# Mutations at the interface of a minibinder with a Rhizobium DUF86 protein

The starting design is a 77-residue helical minibinder that rests two helices and their connecting loop against a DUF86 domain-containing protein from an unclassified Rhizobium. All structures and binding effects described here are computed, not measured.

Target sequence: MSASKAPLLRLRHIRDELDWILPTFHDVSFESFAADIVQIRAAERGLLIISEAAKALPIDMLDSYPQIEWHAVRSIGNLLRHEYERVEPRTLWRTVTVSLPRLSVVIDKMLADQAG

Starting binder sequence: SPEDFSEEDRDVAQLLVLIFLNKKDKDPADVSSEQWERLVEKIQRKLEGGMTPEEMRELVREKAEEYDDFDDFADAI

Predicted starting complex, target first:
């Protein structure tokens, strides 16, 4: 009955992607990642979905969680959609091994706050 | 000044900033929201002023060859 369930749905989409991304790239070295096109494409796909979902979240919500640089999350999909530009493998690797674990903690808090 | 920038101009500006960061192997998450908005808005103003996306891309490429630091690059744009 609530018309305001769209933010919760977007948060769950992000959570769903994080649930497979984090264990997939846990302890993966840069050299292993950069040499494996399947890992690169999986990371790109997961990031695109996360970025699109984050773009659909209300700005007022994101402002309450400033520990995440939301401009980065919301914008990276623009680069990933371009056929002629590739996110550098090192940036992609740092994103899935460092930045996304940090995002996961905040997404869990956002989900808990929405349930309250 | 909060002007009526088109969403297309903002998308182009954001993409060009990401291209600079990517070229310099810089993580967008290490750029603060203040740094990000400053540069995005500068590029948006040039697009609104009549610079085409291709002209702006060439300017970004030229200045990226000259400047590695984000704030120095942003000052030069």

On binder helix 1, L15 and L18 meet target L79, I19 touches target E85, and N22 hydrogen-bonds to the target backbone. In the binder loop, P28 lies against target A72, and the V31 backbone bonds to target H71. Helix 2 places S33 at target E69 and W36 at target H71 and S75, while R57 of helix 3 forms a salt bridge with target E85. Each mutant is compared with its parent, the best design up to that point.

## 1. W36L

With W36L in binder helix 2, computed binding goes down. The tryptophan lies across target H71 and S75, whereas the leucine cannot be placed reliably. A smaller, branched side chain probably cannot replace the broad indole face. W36 stays.

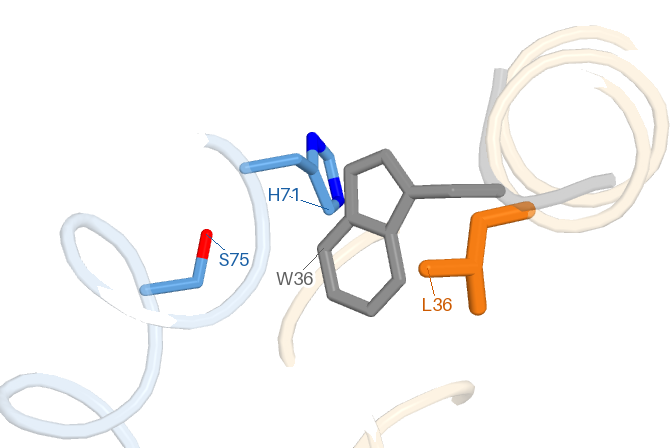
W36L beside target H71 and S75, with the old side chain gray, the new one orange and target residues blue. Here and below, any dashes link polar atoms that lie close in one sampled model; the description keeps to bonds found in a majority of the models.

## 2. A29F

The loop mutant A29F is expected to be a far stronger binder. Alanine only grazes target E69, A72 and S99, but phenylalanine settles against A72, V73, T95 and S99. The ring appears to fill a partly nonpolar hollow between two target helices. This mutant becomes the parent.

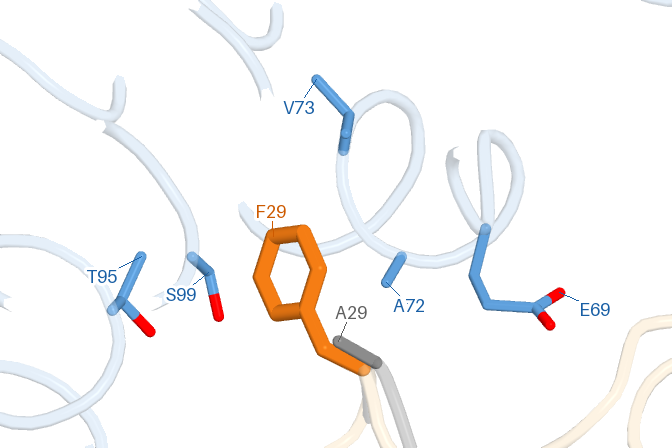
A29F with target E69, A72, V73, T95 and S99.

## 3. F29Y

F29Y lowers computed binding. Tyrosine keeps the ring's contacts and adds target L100, and binder D27 gains a hydrogen bond to target T95. These contacts do not explain the decline, though burying a hydroxyl may be costly. F29 is retained.

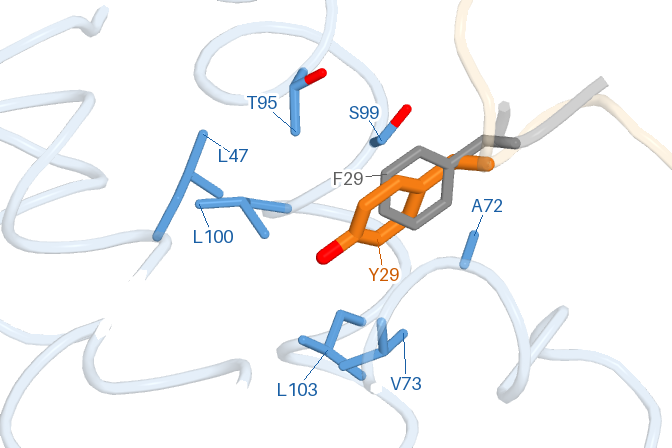
F29Y with target A72, V73, T95, S99 and L100.

## 4. N22T

N22T, in helix 1, is expected to give a weaker binder. Asparagine bonds to the backbone of target R86 and E88 and touches L79 and V87, while threonine only rests against target T91. It is probably too short to reach that backbone, and the parent is unchanged.

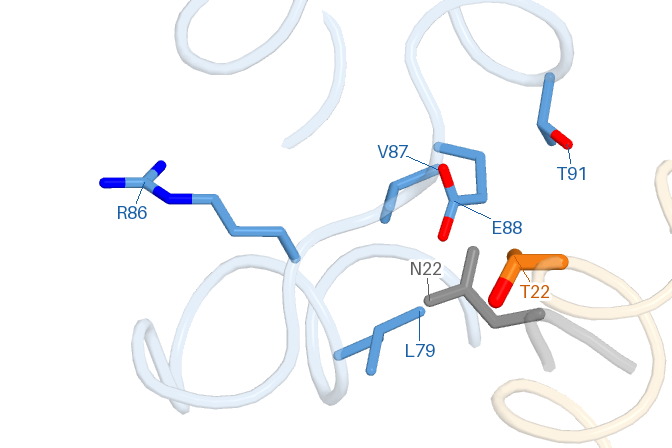
N22T with target L79, R86, V87, E88 and T91.

## 5. N22Q

With N22Q, computed binding goes up. Glutamine gives up target L79 but preserves the backbone hydrogen bonds and adds one to target T91, suggesting that the longer amide fits better. Binder D27 also gains contact with target R94, and binder D30 forms a salt bridge with target R102. The parent now carries A29F and N22Q.

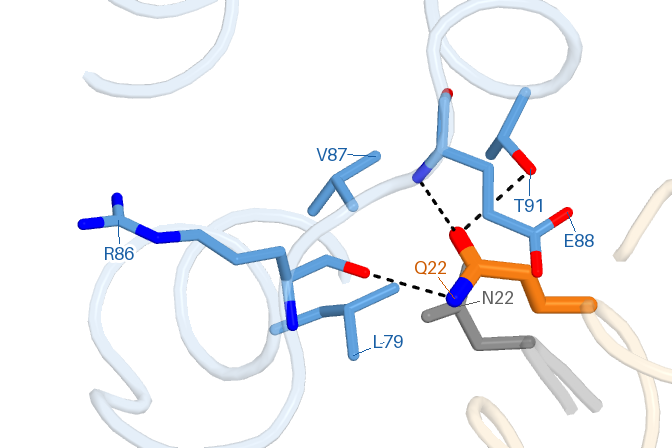
N22Q with target L79, R86, V87, E88 and T91.

## 6. Q22K and R57Y

Combining Q22K with R57Y sends computed binding sharply down. Lysine forms salt bridges with target E85 and E88 but loses glutamine's hydrogen bonds. Binder R57 touches target Y84 in this parent, and tyrosine finds no lasting partner. The binder loop also loses polar links to target R94, S99 and R102. Neither mutation can be blamed separately, and neither is kept.

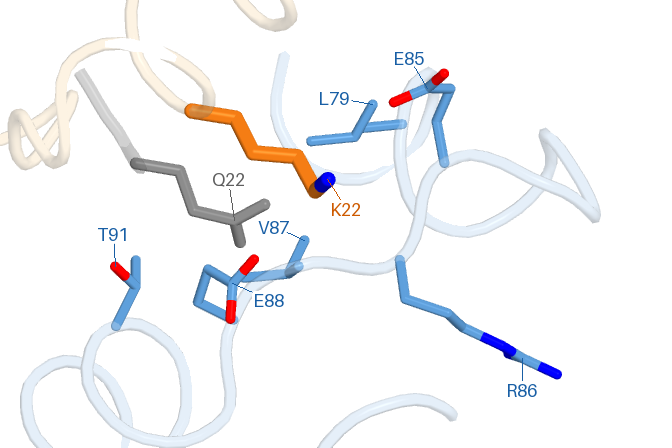
Q22K with target E85, R86, E88 and T91.

## 7. Q22A

Q22A is expected to be a much weaker binder. Alanine has no side-chain group for hydrogen bonding and scarcely reaches target E88 and T91. A salt bridge from binder R57 to target E85 returns but apparently cannot compensate for the missing amide. Q22 stays.

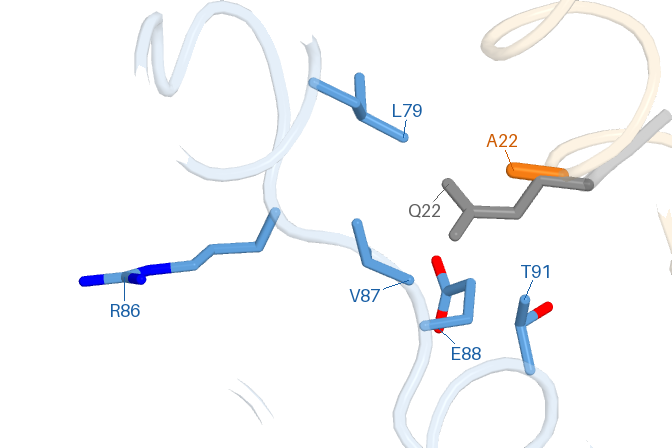
Q22A with target R86, V87, E88 and T91.

## 8. L15Y

L15Y in helix 1 leaves computed binding about level. Like leucine, tyrosine contacts target L79 and H82, and it also reaches Y84, while binder I19 picks up target L79. The extra packing brings no evident benefit, so the parent stands.

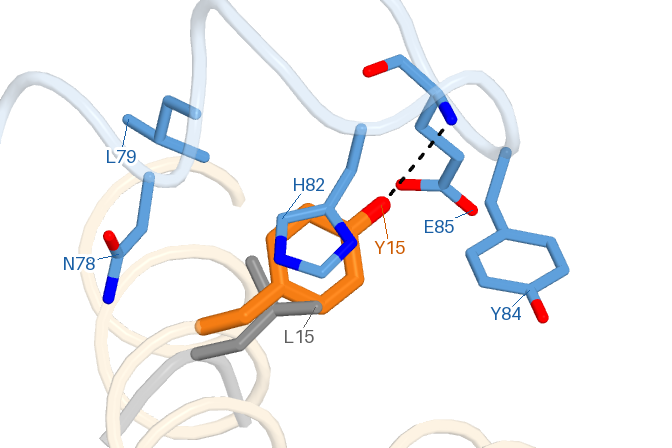
L15Y with target L79, H82 and Y84.

## 9. L15G and F29D

When L15G and F29D are made together, computed binding falls steeply. Glycine loses target H82, hardly meets L79 and may loosen binder helix 1. Aspartate trades the ring's packing for a hydrogen bond to target S99 and a salt bridge with target R102, while binder D27 and D30 lose those same links. Binder D11 newly touches target N78. Lost nonpolar contact at either site could contribute, and both mutations are dropped.

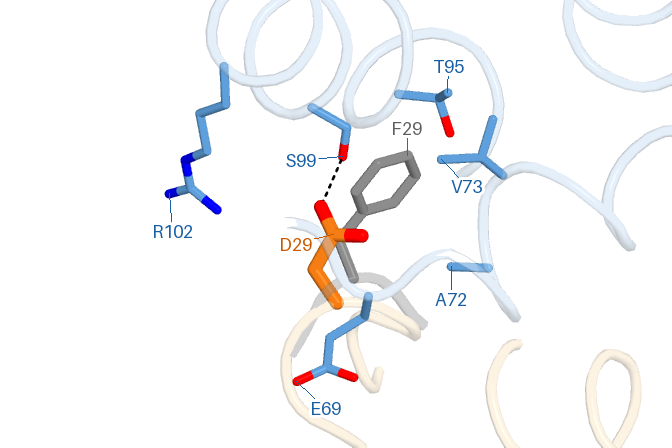
F29D with target A72, V73, S99 and R102.

## 10. F29G

F29G alone causes a large drop in computed binding. The ring's packing against target A72, V73 and S99 gives way to glancing contact with E69 and A72. Binder Q22 loses its bond to target T91, and binder D27 releases target R94 and S99, so the ring may also help position other interface residues. F29 remains.

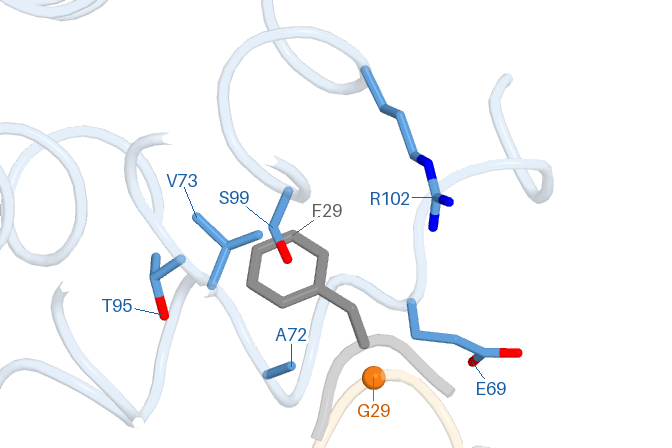
F29G with target E69, A72, V73 and S99.

## 11. R57L

The helix 3 mutant R57L is expected to bind about as well as the parent. Leucine keeps arginine's contact with target Y84, while binder R61 gains bonds to the target Y84 backbone and to E85. Arginine seems dispensable at position 57, but the mutation is not carried forward.

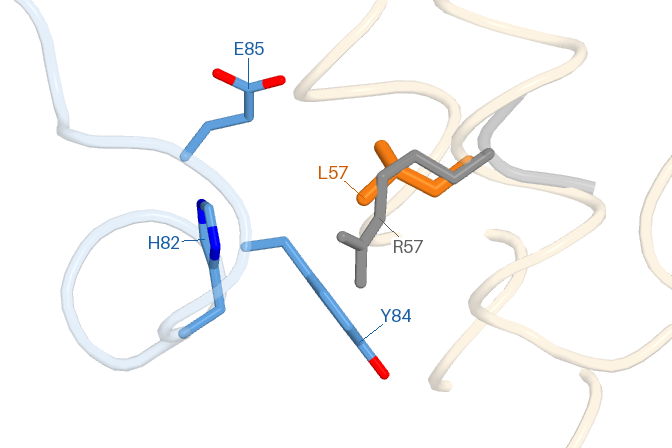
R57L with target H82, Y84 and E85.

## 12. F29Q

With F29Q, computed binding goes down. Glutamine leaves target A72, V73 and S99 to lie against E69 and bond to its backbone, and binder D30 loses target R102. A polar contact beside the hollow seems a poor substitute for filling it. The parent keeps F29.

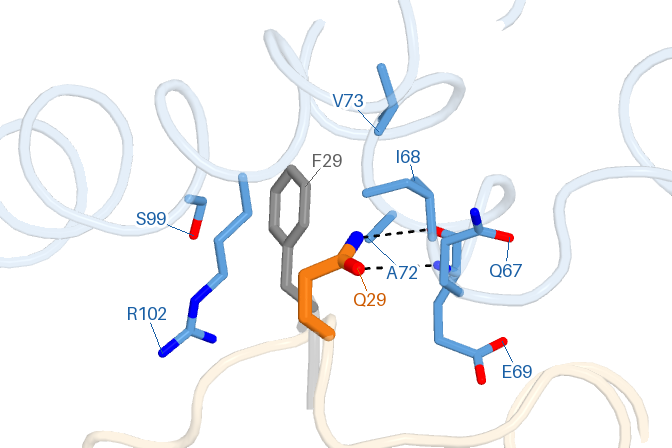
F29Q with target E69, A72, V73, S99 and R102.

## 13. Q22E and W36F

The mutant carrying Q22E and W36F is expected to be a weaker binder. Glutamate still bonds to target E88 and T91 but loses the R86 backbone, plausibly because a carboxylate cannot donate a hydrogen bond. Phenylalanine keeps target H71 but not S75. Nearby contacts shift too, and the two effects cannot be separated. Neither mutation is adopted.

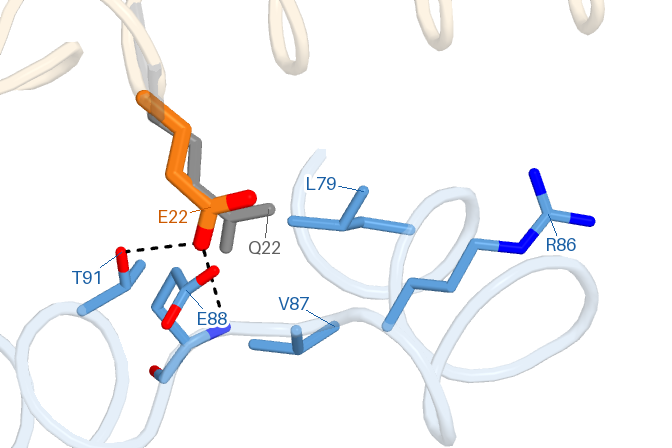
Q22E with target R86, V87, E88 and T91.

## 14. L18I and D25E

L18I in helix 1 and D25E in the loop together reduce computed binding greatly. Isoleucine retains leucine's contacts with target S75 and L79. Glutamate, despite having the same charge, loses aspartate's salt bridge to target R94, and binder D30 loses its bridge to target R102. These losses may explain the drop, although a cost from β-branched isoleucine in the helix cannot be excluded. The parent is unchanged.

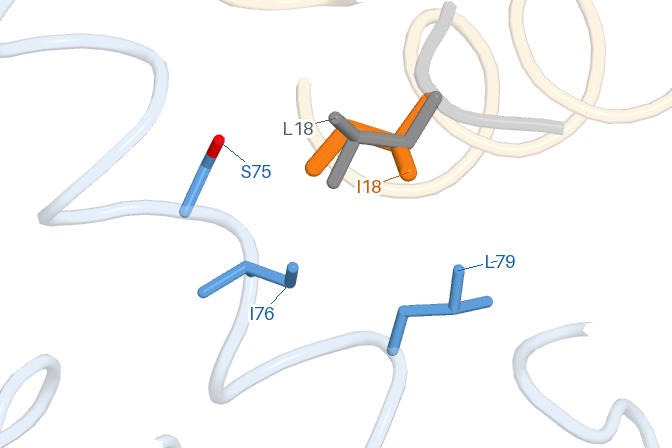
L18I with target S75, I76 and L79.

## 15. D25W

D25W is expected to yield a far weaker binder. The salt bridge to target R94 disappears, and tryptophan merely brushes target E88. Binder D30 now pairs with that arginine, but binder Q22 loses its bond to target T91 and binder V31 its packing against target H71. The site seems to suit a short acidic side chain, and D25 stays.

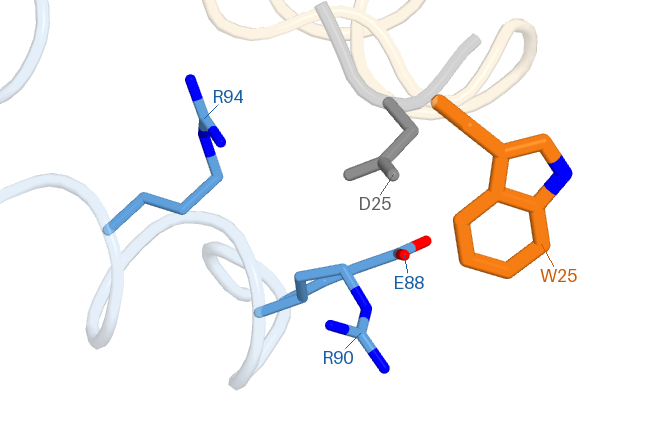
D25W with target E88, R90 and R94.

## 16. L15V and D27N

With L15V and D27N together, computed binding goes up. Valine keeps target L79 and exchanges H82 for N78 and E83. Asparagine, like the aspartate before it, touches target R94 and bonds to target S99. The binder D25 backbone gains a hydrogen bond to target R94, and binder Q22 shifts its packing from target V87 to T91. The binder may be seated better, but neither mutation can take sole credit. Both are kept.

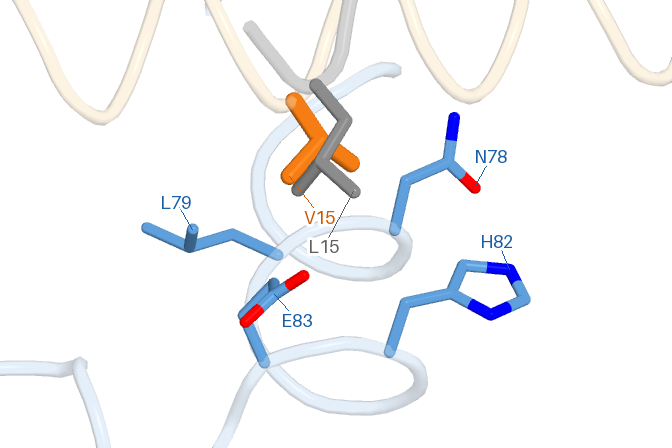
L15V with target N78, L79, H82 and E83.

## The final design and what the target favors

The best design carries L15V, N22Q, D27N and A29F. Its interface is confidently predicted, and it is expected to be a far stronger binder than the starting design.

Final binder sequence: SPEDFSEEDRDVAQVLVLIFLQKKDKNPFDVSSEQWERLVEKIQRKLEGGMTPEEMRELVREKAEEYDDFDDFADAI

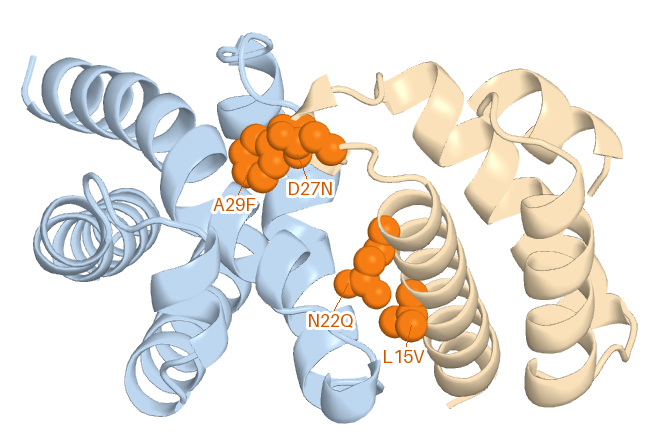
The final complex, with the target pale blue, the binder pale orange and side chains that differ from the start as orange spheres.

The predictions favor phenylalanine at binder position 29, against target A72, V73 and S99, and an amide at position 22, preferably glutamine, bonding to target T91 and the R86 and E88 backbone. They also favor aspartate at position 25, opposite target R94, and tryptophan at position 36, across target H71 and S75. Binder positions 15 and 57 are more permissive: the former tolerates tyrosine and does well as valine alongside N27, and the latter tolerates leucine.

The predictions argue against small or polar residues, including tyrosine, at position 29, short or charged residues at 22, longer or bulkier ones at 25, and smaller ones at 36. New salt bridges do not rescue computed binding in mutants that give up the ring's packing or the amide's hydrogen bonds.